# Shaping a minibinder for an alpha/beta hydrolase

Exposed nonpolar side chains, charged helices and a strand with backbone groups available for pairing: this site asks a binder to satisfy all three. The target is an alpha/beta hydrolase from Pseudomonadota, and its partner is a 94-residue minibinder. All structures and outcomes here are predictions, with no affinity measurements behind them.

Target: MDYVCDVPGGAASPSGKTQSGGKTWFRIETEAEAIQESTLMGHAVEKHFRQAQARAEASYVPPSGPFIEQRIGLKAHLRRTMPQFFTLRDPEGNGLATAMVPSGAGCPIIVGVGNRDPYVEHAEAIRVLAAHLGIPLERSRCYPYGR

Starting binder: SPSRAELLEEFLNYLFGRVLFELGYTPPVLADAAIREEVRRAYARKVAREVVEGAGVRDPRAAEALRRRIMRYVLENFPVLLERFRERRMVVQV

Computed backbone of the complex, before any changes:
């Protein structure tokens, strides 16, 4: 069997994938994506993203050099210093849950559509993310459900 | 500190996300070949525009030559660029 013929077209094949339960966590890395997430989900994760971005931008010391290198440096700095943002999607691209995972001692935020409780329907997906990140994401540890 | 290659990768990944947003797409829809082709063309235009503007090339002939070279690069290497974007953005499948 030629694995190229079976390139995980399954990994992203649009046809025939609607019956699988294949939910996937994706990274949100830009303000535009955070705005899209808030619009899709009916919540305010873009506000958290924008606030984190502003804080990270305030700490950026641009290198000497051409403007494009300073822009590239800024984006890399934001990626390294901001909390991590994630979106849980089904194969059709529908939003199921959104997570913000701060570095350090901060409290993660996890919400479903319209700020509904995602642990009712997506507890397994949240456990998978937690295992992947190596951090606890139990409901009692995450805003808005815990402290 | 990040290498030049790491910085370029961050920039290209950022622009890829911007193109998806401007077209109204999310990453899972990149499974669709027609959407990938639309993104391929839009991404090539976006990268070329940003590089030329960021480089500050004032001579119109030099700017156009650079724009065409960058567009050709992105169009020809799109499968690799798409895979790098997917690898970075797809965190874990449930």
């Amino acid at each position: 069997m030629d694995y190229v013929c079976d390139v995980p077209g399954g990994a992203a094949s649009p046809s025939g994938k609607t019956q699988s339960g294949g939910k996937t966590w994706f990274r949100i890395e830009t303000e535009a994506e955070a705005i899209q997430e808030s619009t899709l989900m009916g919540h305010a994760v873009e506000k958290h993203f924008r606030q984190a971005q502003a804080r990270a931008e305030a700490s950026y010391v641009p290198p000497s050099g051409p403007f494009i290198e300073q822009r590239i440096g800024l984006k890399a700095h934001l990626r390294r210093t901001m909390p991590q943002f994630f979106t849980l999607r089904d194969p059709e691209g529908n939003g199921l849950a959104t997570a913000m995972v701060p570095s350090g001692a901060g409290c993660p935020i996890i919400v479903g559509v319209g700020n509904r409780d995602p642990y009712v329907e997506h507890a397994e997906a949240i456990r998978v993310l937690a295992a992947h990140l190596g951090i606890p994401l139990e409901r009692s540890r995450c805003y808005p459900y815990g402290r | 500190s990040p290498s030049r290659a790491e910085l370029l990768e961050e920039f290209l990944n950022y622009l890829f996300g911007r193109v998806l947003f401007e077209l109204g797409y999310t990453p899972p829809v990149l499974a669709d070949a027609a959407i990938r082709e639309e993104v391929r063309r839009a991404y090539a235009r976006k990268v070329a525009r940003e590089v030329v503007e960021g480089a500050g090339v004032r001579d119109p002939r030099a700017a156009e030559a650079l724009r065409r070279r960058i567009m050709r690069y992105v169009l020809e290497n799109f499968p690799v660029l798409l895979e790098r974007f997917r690898e970075r953005r797809m965190v874990v499948q449930v």

Each mutant is built on, and compared with, the template, meaning the best design so far. Residues belong to the binder unless marked as the target's.

## Helix 3 and its neighbors

What does p.Arg18Gln + p.Ala55Leu + p.Arg86Leu do? Arg18 rests against target Ala32, while Ala55 and Arg86 have no lasting contact. The predicted effect is strongly positive, and this mutant becomes the template. Leu55 meets target Ile68, Gln18 grazes target Thr30, and Leu86 has no partner. Covering the nonpolar isoleucine may explain the gain, though no change is tested alone.

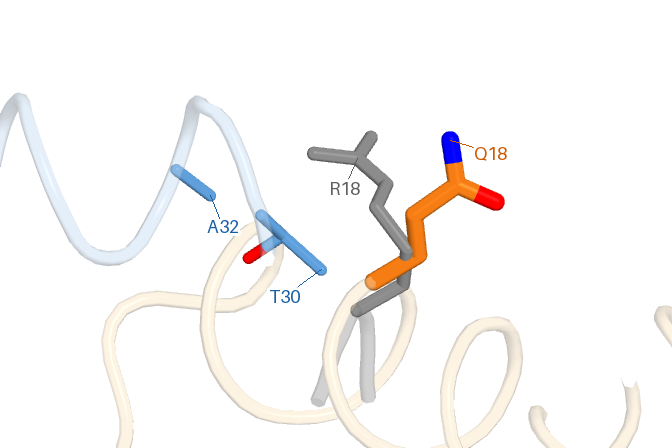
The change p.Arg18Gln, old side chain gray and new orange, with target Thr30 and Ala32 in blue. Only one of the repeated predictions is pictured each time, with dashes for its possible hydrogen bonds; only those that persist from model to model count as bonds in the text.

How does p.Val51Ile + p.Gly54Arg fare? Val51 brushes target Ile68, and Gly54 forms backbone hydrogen bonds with target Phe67 and Ile68. The pair is predicted to be very damaging. Neither new residue holds a contact, and the binder shifts. Arginine probably cannot fit where glycine lets the backbones meet.

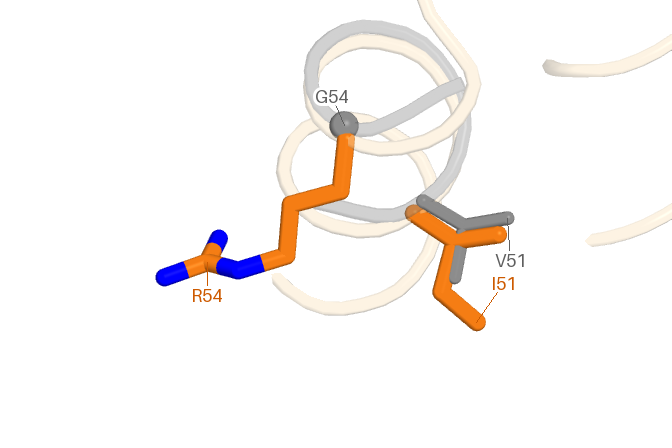
The changes p.Val51Ile + p.Gly54Arg, with the old binder overlaid on the new pose and no target residue near enough to draw.

What about p.Gly54Tyr + p.Gln93His? Gly54 makes those backbone bonds, and Gln93, in the terminal strand, lies against target Thr24. This mutant is expected to hurt badly. Tyr54 touches target Ile68 and His93 hydrogen-bonds to target Lys23 and Thr24, but the bonds at 54 vanish and the binder moves. Losing glycine is again the likely cause.

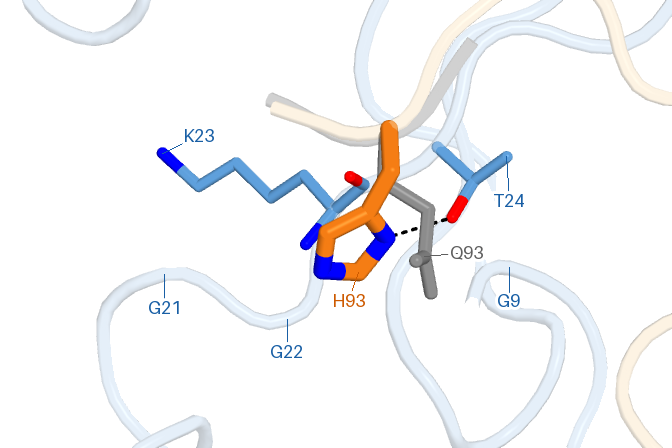
The change p.Gln93His near target Gly22, Lys23 and Thr24.

What follows from p.Val51Phe? Valine only just reaches target Ile68. The change is predicted to be advantageous and enters the template. Phe51 sits against that isoleucine, suggesting that the ring fills a nonpolar gap.

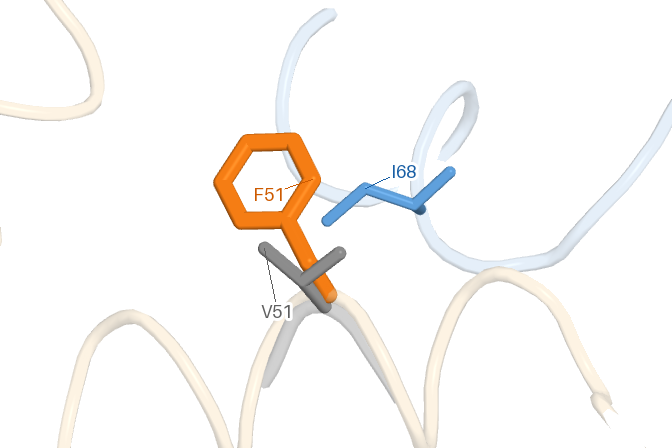
The change p.Val51Phe beside target Ile68.

## The helical face and the terminal strand

How does p.Glu10Ser + p.Val92Met compare? Glu10, in helix 1, forms salt bridges with target Arg79 and Arg80. Val92 pairs with the backbone of target Trp25 and touches target Val128 and His132. The predicted effect is strongly negative. Met92 keeps those contacts, whereas Ser10 loses both bridges, so the missing charge is the likelier cause.

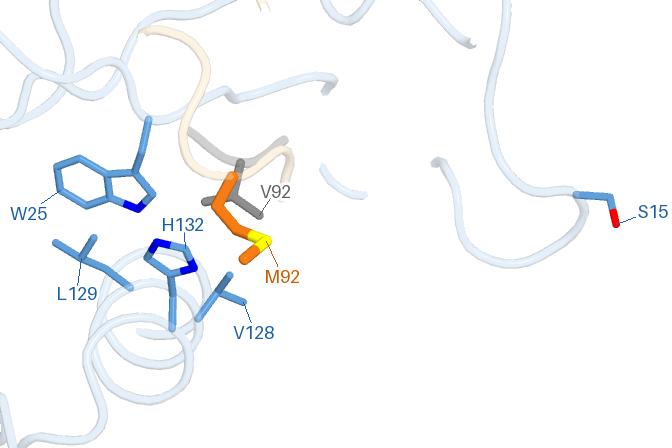
The change p.Val92Met among target Trp25, Val128 and His132.

What happens with p.Tyr25Glu + p.Leu55Phe + p.Gln93Phe? Loop residue Tyr25 skims target Gln36, Leu55 touches target Ile68, and Gln93 meets target Thr24. Together the changes are expected to hurt greatly. The phenylalanines keep the old partners and add target Pro66 and Gln19, while Glu25 remains marginal and Phe21 loses target Glu33. These contacts do not explain so large a drop.

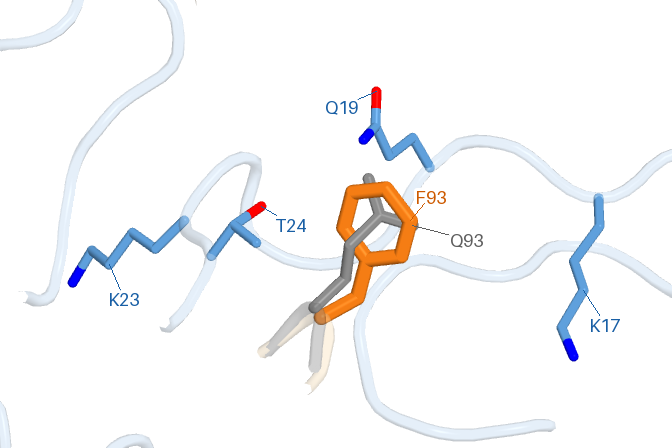
The change p.Gln93Phe near target Gln19 and Thr24.

And p.Phe51Gly? The helix 3 ring leans on target Ile68. Its removal is predicted to be highly damaging. Gly51 holds no contact and may also loosen the helix. Phenylalanine outranks both valine and glycine here, consistent with a need for nonpolar reach.

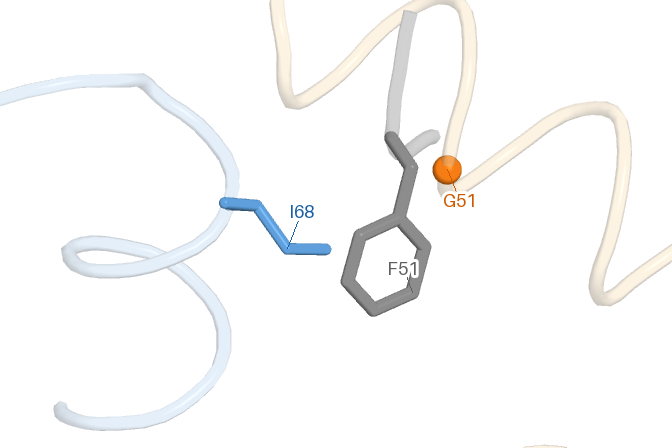
The change p.Phe51Gly beside target Ile68.

Does p.Gln93Glu matter? Gln93 rests on target Thr24. The change is predicted to be tolerated, and the template stays. Glu93 only grazes target Lys23, Thr24 and Val128, so glutamine's closer contact seems to contribute little.

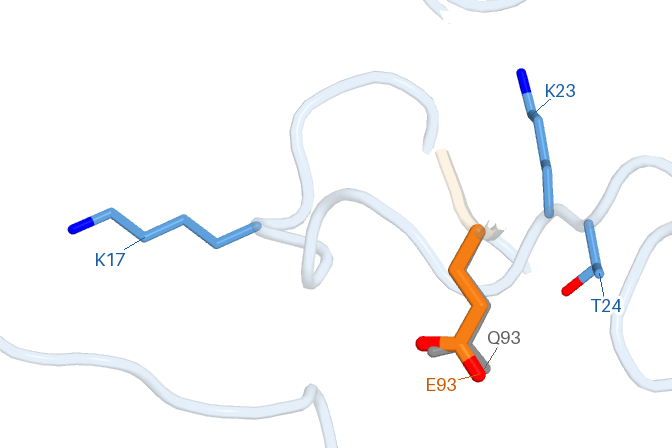
The change p.Gln93Glu near target Lys23 and Thr24.

## Helix 1 and the interface margins

What comes of p.Phe21Ala + p.Arg88Gln? Phe21, in helix 1, touches target Ala32, Glu33 and Gln36, while Arg88, in helix 4, sits near target Arg79. The predicted effect is positive, and both changes join the template. Ala21 keeps the same partners, Gln88 settles against target Arg79, and Tyr25 and Thr26 gain hydrogen bonds to the target. Less charge repulsion, less crowding or both could be responsible.

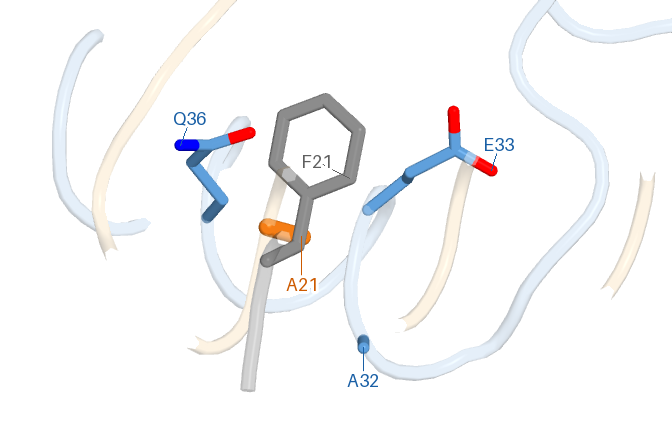
The change p.Phe21Ala facing target Ala32, Glu33 and Gln36.

Where does p.Gln18Thr + p.Ala31Val + p.Gln93Ser land? Gln18 brushes target Thr30 and Ala32, Ala31 in helix 2 has no partner, and Gln93 touches target Thr24. The predicted effect is neutral, leaving the template unchanged. Ser93 hydrogen-bonds to that threonine, while Thr18 and Val31 add no contacts.

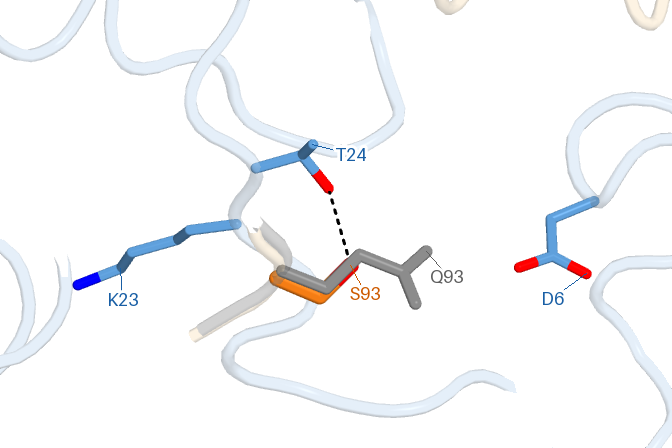
The change p.Gln93Ser near target Asp6, Lys23 and Thr24.

What does p.Gln93Ser do alone? Glutamine again starts against target Thr24. Serine is expected neither to help nor to hurt, and is not kept. Its hydrogen bond to the threonine may simply replace one with water.

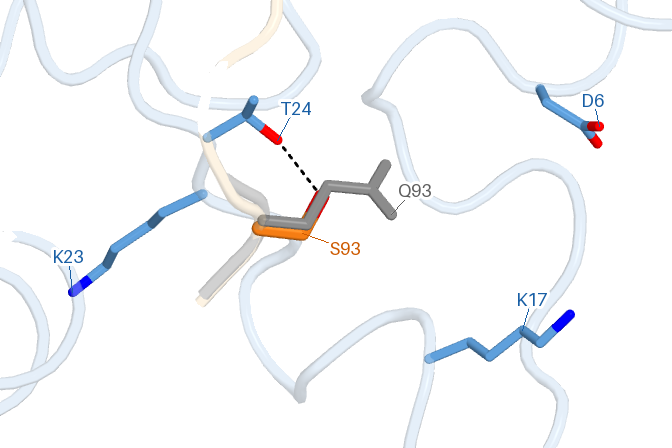
The change p.Gln93Ser with target Lys17, Lys23 and Thr24.

## Around helix 2

How does p.Pro27Ile perform? Pro27 lies against target Phe26. The change is predicted to be tolerated, without displacing the template. Ile27 keeps the contact, suggesting that either nonpolar side chain suits the ring.

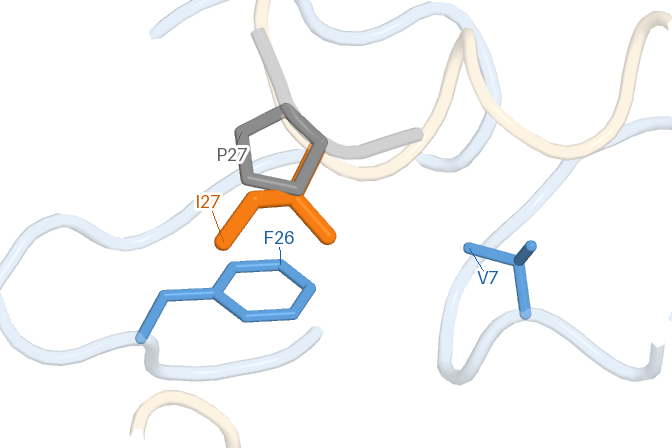
The change p.Pro27Ile near target Val7 and Phe26.

What of p.Thr26Val, in the preceding loop? Thr26 touches target Arg89 and hydrogen-bonds to the backbone of target Gly93. The predicted effect is negligible, so threonine stays. Val26 touches both partners without the bond, which therefore seems dispensable.

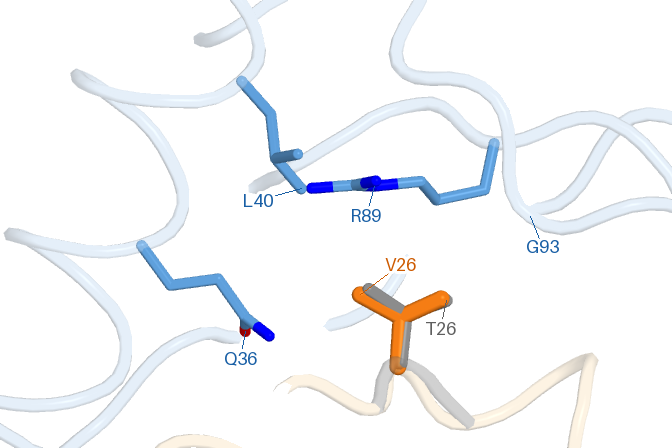
The change p.Thr26Val beside target Arg89 and Gly93.

What results from p.Gln18Glu + p.Pro27Ile + p.Ala31Arg? Gln18 skims target Thr30 and Ala32, Pro27 meets target Phe26, and Ala31 has no partner. The set is predicted to be tolerated and is not carried forward. Glu18 rests on target Thr30, Ile27 keeps its contact, and Arg31 reaches target Val7, Gly10 and Ala11 while bonding to the backbone of target Pro91. The cost of immobilizing arginine may offset these additions.

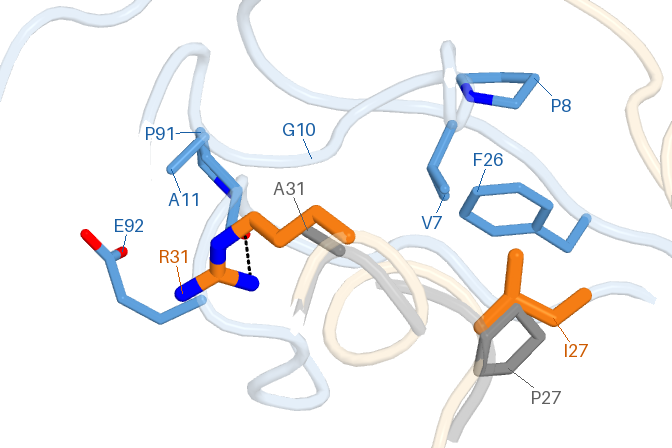
The changes p.Pro27Ile + p.Ala31Arg among target Val7, Phe26 and Pro91.

## Helices 1 and 4

What is the effect of p.Arg4Leu + p.Leu86Arg? Arg4 forms a salt bridge with target Glu69, and Leu86 has no lasting contact. The predicted effect is neutral, and the template stands. Neither new residue engages the target, so this bridge is probably of little value.

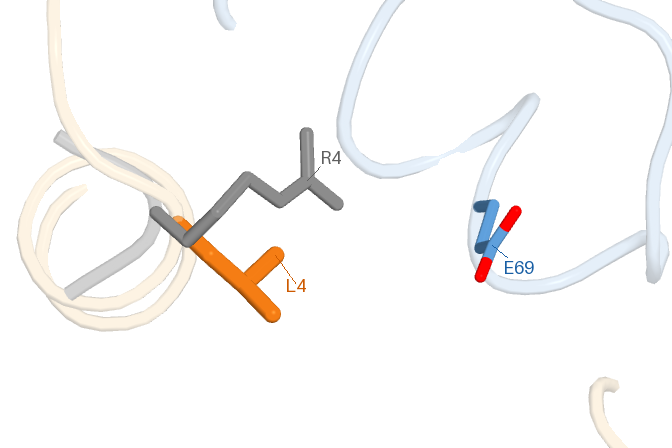
The change p.Arg4Leu near target Glu69.

## What this target wants

The best design carries p.Arg18Gln + p.Phe21Ala + p.Val51Phe + p.Ala55Leu + p.Arg86Leu + p.Arg88Gln. Their predicted effect against the start is strongly positive, and the interface is modelled with confidence.

Final binder: SPSRAELLEEFLNYLFGQVLAELGYTPPVLADAAIREEVRRAYARKVAREFVEGLGVRDPRAAEALRRRIMRYVLENFPVLLERFLEQRMVVQV

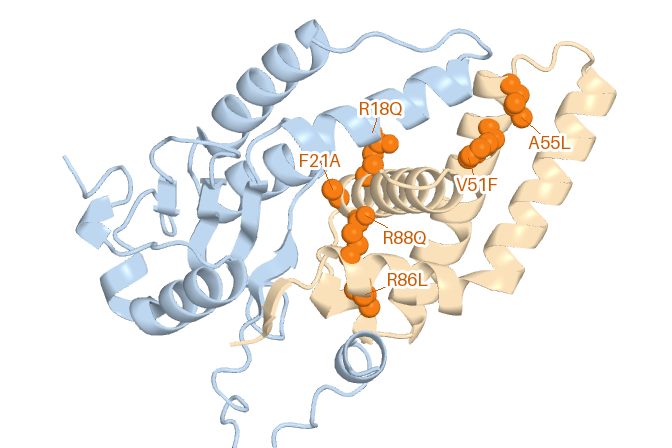
The final complex, target pale blue and binder pale orange, with side chains that differ from the start as orange spheres.

The predictions favor nonpolar cover for target Ile68 from Phe11, Phe51 and Leu55, with the clearest evidence for Phe51. They also appear to favor glycine at 54 for close backbone contact and an acid at 10 facing the target's arginines. A small residue at 21 and a neutral one at 88 are favored as a pair. Arg89, Val91, Val92 and Val94 supply modelled backbone pairing with target Lys23, Trp25 and Arg27, and the valines add nonpolar contact.

The predictions argue against stripping the ring from 51 and, less directly, against bulk at 54 or loss of charge at 10. They also disfavor p.Tyr25Glu + p.Leu55Phe + p.Gln93Phe as a set. Positions 4, 26, 27, 31 and 93 accept some variation, but extra contacts there bring no clear predicted gain.